# Comparing minibinder variants against RsmD

The target is 16S rRNA (guanine(966)-N(2))-methyltransferase RsmD from Actinomycetota.

Target sequence: MRVIAGTARGRRLAAPPGRDTRPTSDRVREALFSSIAAAVPGAAVCDLFAGSGALGIEALSRGAARATFVERDAGAVAAIRQNLRRTEVDDAGQVVHAEAAGFCRHPVGGPFDLLLCDPPYAVDSMVVGRLFEALRQAGGLAAGALVVVERDRRGPDPAADLPSFLAEDRRRSYGDTMLIYLHADEAMTT

Starting binder: ELAELQRFRELMREVRRELEREYAAFERRRGRLLTPKDRLGIYQRVMGGNPEAKRLLEKFMQLARR

This is the structural model for those sequences.
Amino acid sequence: MRVIAGTARGRRLAAPPGRDTRPTSDRVREALFSSIAAAVPGAAVCDLFAGSGALGIEALSRGAARATFVERDAGAVAAIRQNLRRTEVDDAGQVVHAEAAGFCRHPVGGPFDLLLCDPPYAVDSMVVGRLFEALRQAGGLAAGALVVVERDRRGPDPAADLPSFLAEDRRRSYGDTMLIYLHADEAMTT
Amino acid sequence: ELAELQRFRELMREVRRELEREYAAFERRRGRLLTPKDRLGIYQRVMGGNPEAKRLLEKFMQLARR
């Protein structure tokens, strides 16, 4: 796995130790960042289920102003910190060793313009929706924030479980991976 | 080659520091939180004032599309 574009292009990223999480392929990550290219420059980014930090690091490499990496697993936190050093974007990255629910109730590093969310497939979409609502209620999402959710294409459609303040812009499938692009209604964030 | 990439990283660190200063100043002047539109506008001004960073970003973003 490696950074695709920007200041850290070509740098390799260490994977967290053996977990039931599937790493996002370079092809899926390239397609994601091509789709959101206009939203990345200058952004405050949150990588909510950060894993190796690949999504947040790609955003920093492409010109995001800062990124917050939320991860509960100590091994994954260590991998994120190592990857931030390897890519030389550690000055703009903040690692939060916490469960997503605790972070969303009391966020740091926000409000965010760009929320990248790749939860384990075992995490129910209803739980993901409640996390987004909690983050909004805590003032963690900027007006008009872009939200990208990665899910198993073979699983249930998450749309009914996502909160109404998020409007779906589009979705794309790449093999068994589905990317859903949403935005926060500008009228709903204050 | 490698020197150009190292220069790019240094410039982008400076850009990020300037962005954070400008974001804080905007919030103080306007008495409200930034929106993504506000941040993009500030980003465009900061990059417009740093043509070397802007050029290098375009270069290294274009290489990714191959």

However plausible they look, the structures and binding effects described here are computed predictions, not measurements.

## R9E and E20W

Do R9E and E20W weaken binding?

Prediction: Yes, they do, so the starting design stays.

Binder Arg9 hydrogen-bonds to the backbone of target Thr7 and forms a salt bridge with target Glu88, while binder Glu20 pairs with target Arg66. The mutant cannot be placed reliably. Repulsion between the new Glu9 and target Glu88 may contribute.

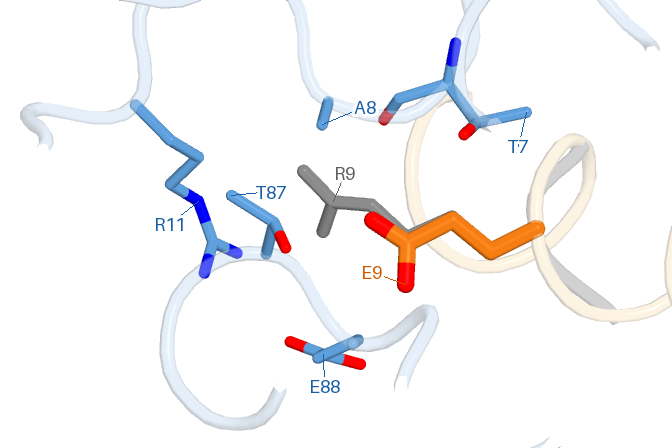
R9E, overlaid on the earlier pose near target Thr7 and Glu88, with the old side chain gray, the new one orange and target residues blue. Throughout, dashed lines are the polar contacts of just the one model drawn; the text counts only contacts that most of the models share.

## R16L and E20K

What would you expect R16L and E20K to do to binding?

Prediction: Probably weaken it.

Binder Arg16 lies against target Ala65 and Ala92 and pairs with target Asp91. Leucine lacks that charge, and the new Lys20 could repel target Arg66, but there is no dependable modelled complex to check either idea.

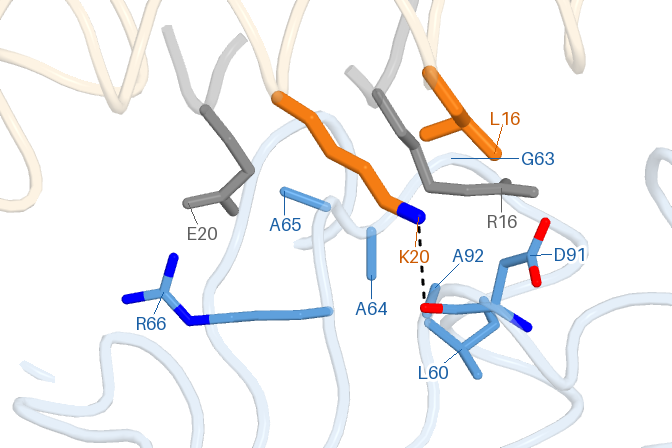
R16L and E20K near target Arg66, Asp91 and Ala92.

## F8Q and E20W

How would you characterise the effect of F8Q and E20W?

Prediction: Unfavourable, as binding suffers.

Binder Phe8, in helix 1, covers Gly6 and Thr7 of a target loop. Flexible, polar glutamine may cover them less well than a flat ring, though the mutant's placement is uncertain and E20W could also contribute.

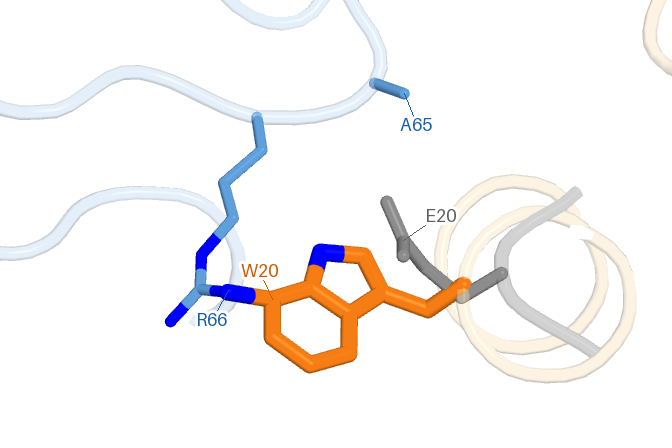
E20W beside target Ala65 and Arg66.

## Y23R and A64T

Do Y23R and A64T weaken binding?

Prediction: No, binding looks about the same, and neither is kept.

Binder Tyr23 hydrogen-bonds to the backbone of target Gly42. Arginine instead pairs with target Asp113, close to the like charge of target Arg66. In the binder's tail, Ala64 rests against target Ile4 and Ala5, whereas threonine only grazes the surface. Gains and losses may cancel.

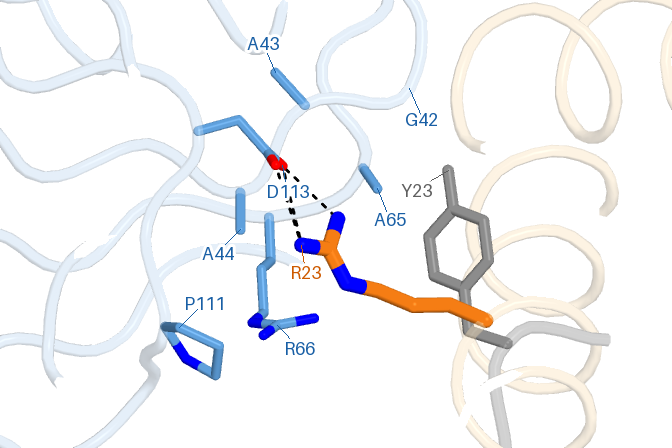
Y23R near target Gly42, Arg66 and Asp113.

## R16L and R39Y

What, if anything, should R16L and R39Y do to binding?

Prediction: Probably nothing, so the starting design stays.

Binder Arg16 and Arg39 give up salt bridges to target Asp91 and Asp113. The binder sits differently, with Leu16 against target Asp91 and Ala92, and Tyr39 touching target Val96 and hydrogen-bonding to the backbone of target His97. These contacts may compensate.

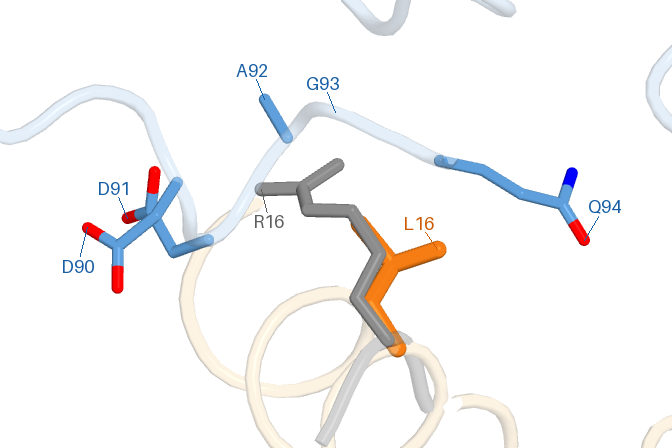
R16L near target Asp91 and Ala92, with the old binder overlaid on the new pose.

## F8W and F60W

What is the effect of F8W and F60W on binding?

Prediction: Unfavourable, with binding reduced.

Both binder rings face the same target loop, Phe8 closely and Phe60 loosely from helix 3. Tryptophan may be too bulky there, but no trustworthy arrangement emerges to show a clash.

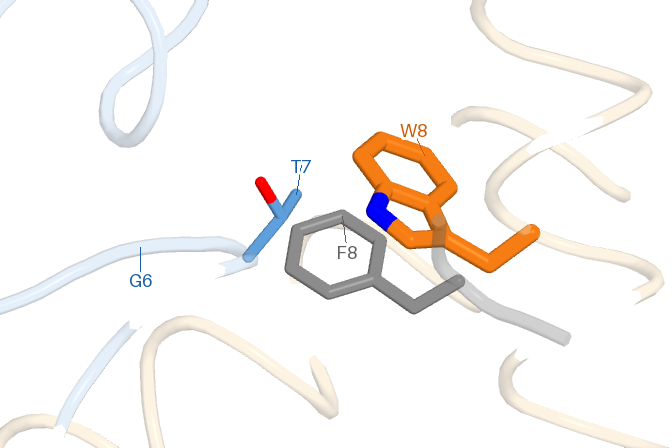
F8W beside target Gly6 and Thr7.

## R9W and L19I

Do R9W and L19I weaken binding?

Prediction: Yes, they do.

Tryptophan cannot reproduce binder Arg9's salt bridge to target Glu88. Binder Leu19 only brushes target Gly42 and Ala65, making R9W the likelier cause, although the mutant's contacts are unresolved.

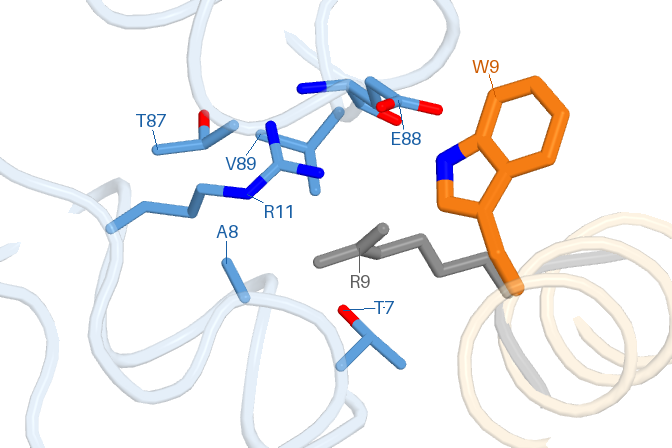
R9W, overlaid on the earlier pose near target Thr7, Arg11 and Glu88.

## F8W and R39L

What would you expect from F8W with R39L?

Prediction: Probably weaker binding.

The ring facing target Gly6 and Thr7 grows, and binder helix 2 loses the charge that pairs with target Asp113. Either change could explain why the mutant finds no convincing position.

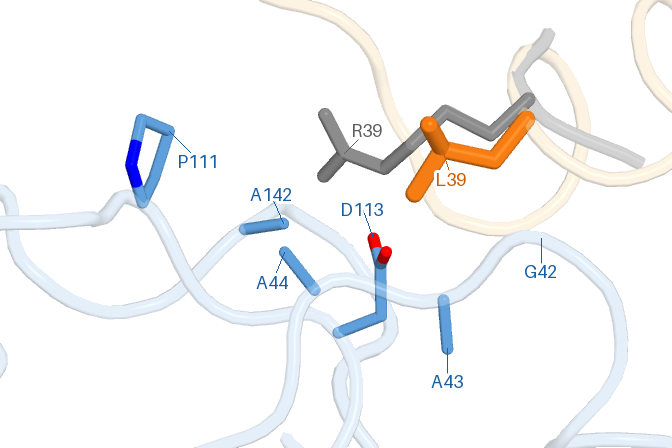
R39L, overlaid on the earlier pose near target Pro111 and Asp113.

## F8R and L19H

How would you describe the effect of F8R and L19H?

Prediction: Unfavourable, as binding declines.

Helix 1 of the binder trades hydrophobic side chains for polar ones, and its placement becomes unreliable. Arginine may be a poor substitute for the ring lying over target Gly6 and Thr7, though L19H is not tested alone.

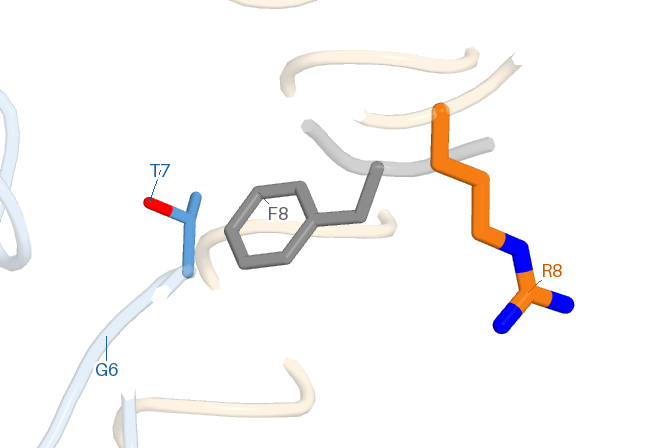
F8R beside target Gly6 and Thr7.

## F8H and R13Y

Do F8H and R13Y weaken binding?

Prediction: Yes, they weaken it.

Histidine offers target Gly6 and Thr7 a smaller, more polar ring, and tyrosine cannot keep binder Arg13's salt bridge to target Glu88. The new contacts are uncertain. Phenylalanine seems preferred at binder position 8, but every replacement comes with another substitution.

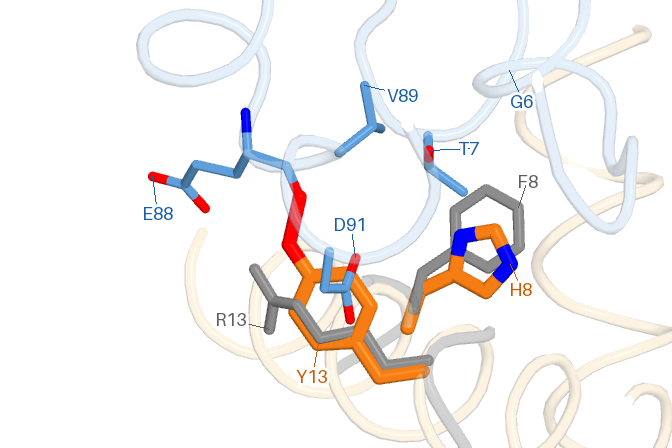
F8H and R13Y near target Gly6, Thr7 and Glu88.

## R39K and L63P

What would you expect R39K and L63P to do to binding?

Prediction: Probably strengthen it greatly. This becomes the best design so far.

Binder Lys39 keeps arginine's salt bridge to target Asp113. In the binder's tail, Pro63 only skims target Arg9, which Leu63 lay against. That arginine now meets binder Phe60 and hydrogen-bonds to the backbone of binder Gln62, while binder Ala64 leaves target Ile4. Proline restricts the backbone and may settle the tail usefully, but the credit cannot be divided between the substitutions.

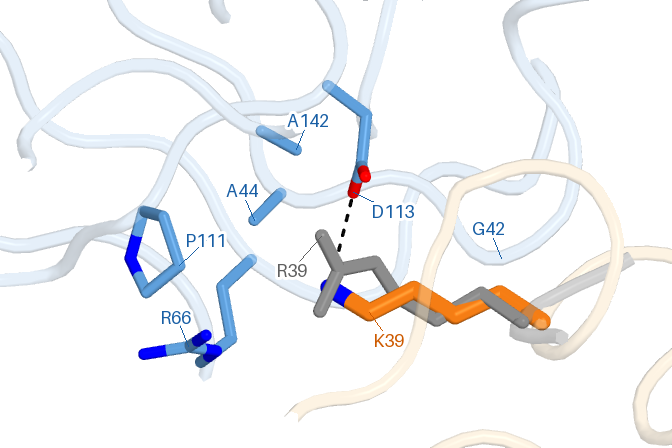
R39K near target Arg66 and Asp113.

## E1D and Y23N

How would you characterise the effect of E1D and Y23N?

Prediction: Very unfavourable, as binding falls far below the best design so far.

Binder Glu1 pairs with target Arg9, and binder Tyr23 reaches the backbone of target Gly42. Both replacements are shorter and may not reach these partners, though the modelled complex is too uncertain to tell.

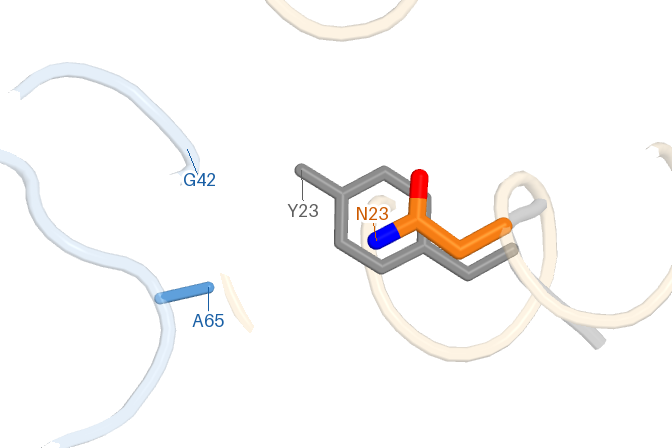
Y23N near target Gly42 and Ala65.

## E20Y and Y43F

Do E20Y and Y43F weaken binding?

Prediction: No, binding looks unaffected, and the pair is set aside.

Binder position 20 exchanges its salt bridge to target Arg66 for contact with target Ala65 and a hydrogen bond to that residue's backbone. Binder Phe43 retains target Pro41 and adds target Gly42, while binder Arg9 regains its pairing with target Glu88. The Glu20 salt bridge thus appears replaceable.

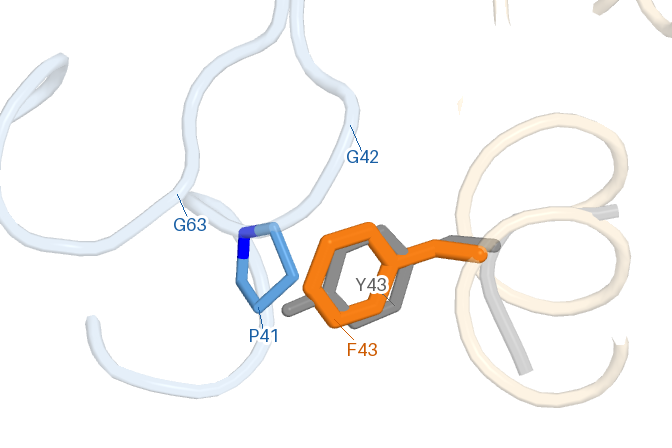
Y43F beside target Pro41 and Gly42.

## F8W and K59L

What should F8W and K59L do to binding, if anything?

Prediction: Probably weaken it sharply.

Binder Lys59 has only marginal contact with target Arg9, whereas binder Phe8 sits against target Gly6 and Thr7. The mutant has no credible placement. Every mutant containing F8W fares worse, which suggests that the larger ring fits poorly.

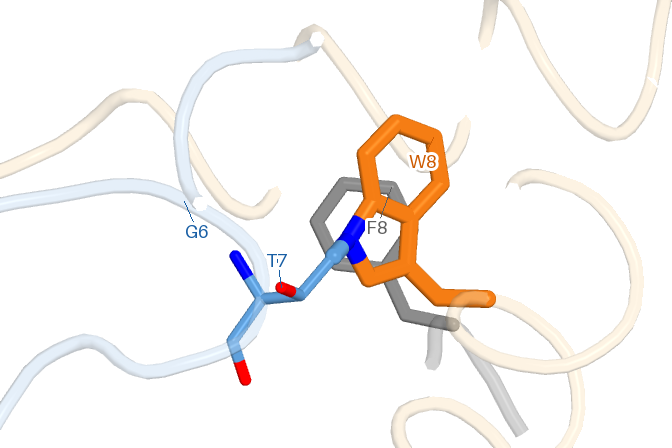
F8W near target Gly6 and Thr7.

## L5T and P36K

What is the effect of L5T and P36K on binding?

Prediction: Neutral, with binding essentially unaltered. Neither is kept.

Binder Thr5 meets target Thr7 more closely than leucine does. Binder Pro36 rests on target Asp113 and Ala142, whereas lysine pairs with target Asp169 near target Arg170. The binder shifts, moving its Arg9 hydrogen bond from the backbone of target Thr7 to that of target Glu88 and losing its Glu1 salt bridge. These exchanges may balance.

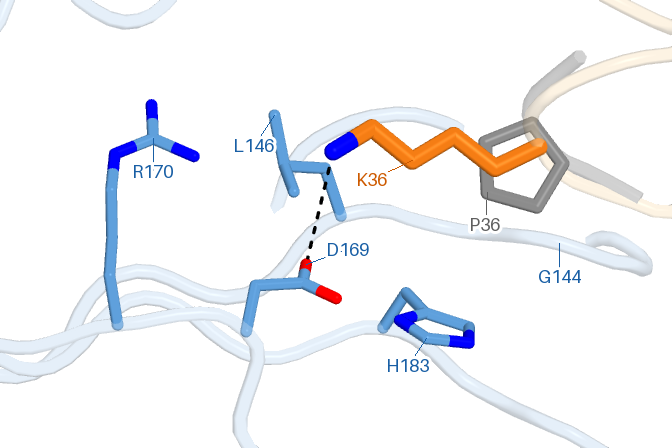
P36K near target Asp169 and Arg170, with the old binder overlaid on the new pose.

## Y43F and L57Y

Do Y43F and L57Y weaken binding?

Prediction: No, they strengthen it, and both are carried forward.

Binder Phe43 keeps contact with target Pro41 without tyrosine's hydroxyl. In helix 3, binder Leu57 scarcely reaches target Arg62, but tyrosine hydrogen-bonds to its backbone. Binder Met61 also gains contact with target Gly6. The new hydrogen bond is a plausible cause, although L57Y is never tested alone.

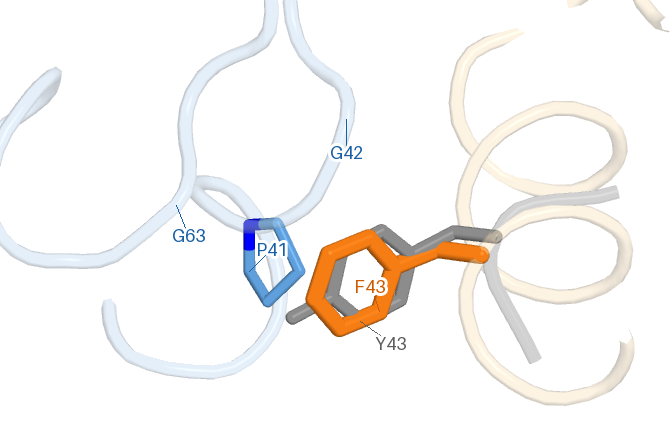
Y43F near target Pro41, Gly42 and Gly63.

## L2E and L34P

What would you expect L2E and L34P to do to binding?

Prediction: Probably strengthen it. Both are kept.

Binder Leu2 has no lasting target contact, whereas glutamate forms a salt bridge with target Arg11. Binder position 34 stays off the interface, but its neighbour Leu33 regains contact with target Pro111. The charge pair, a stiffer loop or both may help.

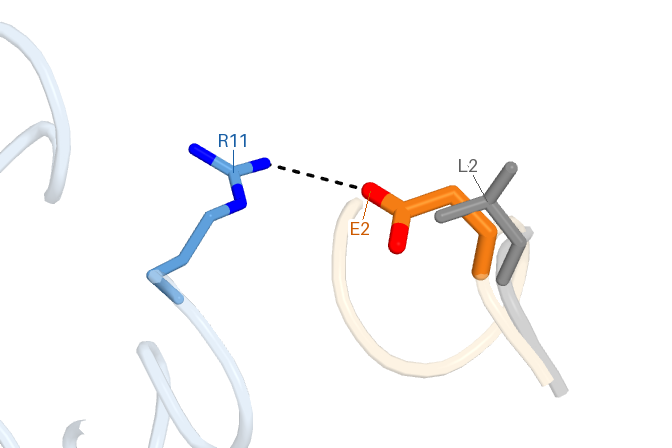
L2E beside target Arg11.

## The overall best design

The best design combines L2E, L34P, R39K, Y43F, L57Y and L63P. It is predicted to bind far better than the start, with a confidently modelled interface.

Final binder: EEAELQRFRELMREVRRELEREYAAFERRRGRLPTPKDKLGIFQRVMGGNPEAKRLYEKFMQPARR

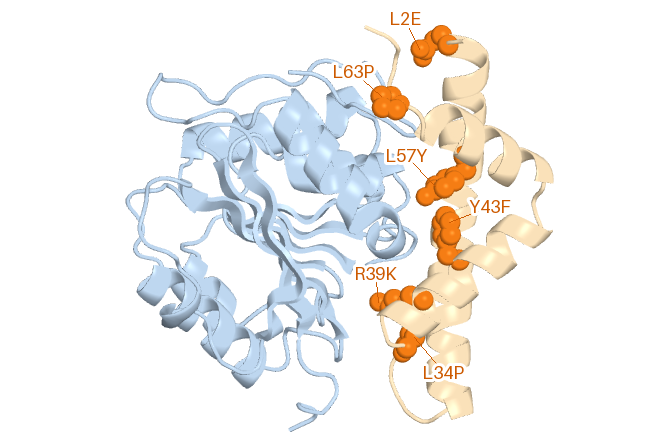
The final complex, with the target pale blue, the binder pale orange and side chains that differ from the start as orange spheres.

## What this target wants from a binder

Along binder helix 1, the predictions favour phenylalanine at position 8 over target Gly6 and Thr7, and arginine at 9 to engage target Thr7 and Glu88. Glutamates at binder positions 1 and 2 complement target Arg9 and Arg11. Binder positions 16, 20 and 23 accept some alternatives that supply other contacts.

In helix 2, they favour lysine at 39 facing target Asp113 and an aromatic ring at 43 against target Pro41. Further along, the preferred binder has Tyr57 reaching the backbone of target Arg62, with Phe60 and Met61 against target Arg9 and Gly6. Prolines at binder loop positions 34 and 63 accompany predicted gains.

The predictions argue against replacing binder Phe8 or Arg9, putting tryptophan or lysine at 20, or shortening positions 1 and 23 together. Because the substitutions come in pairs, each single-position preference remains an inference.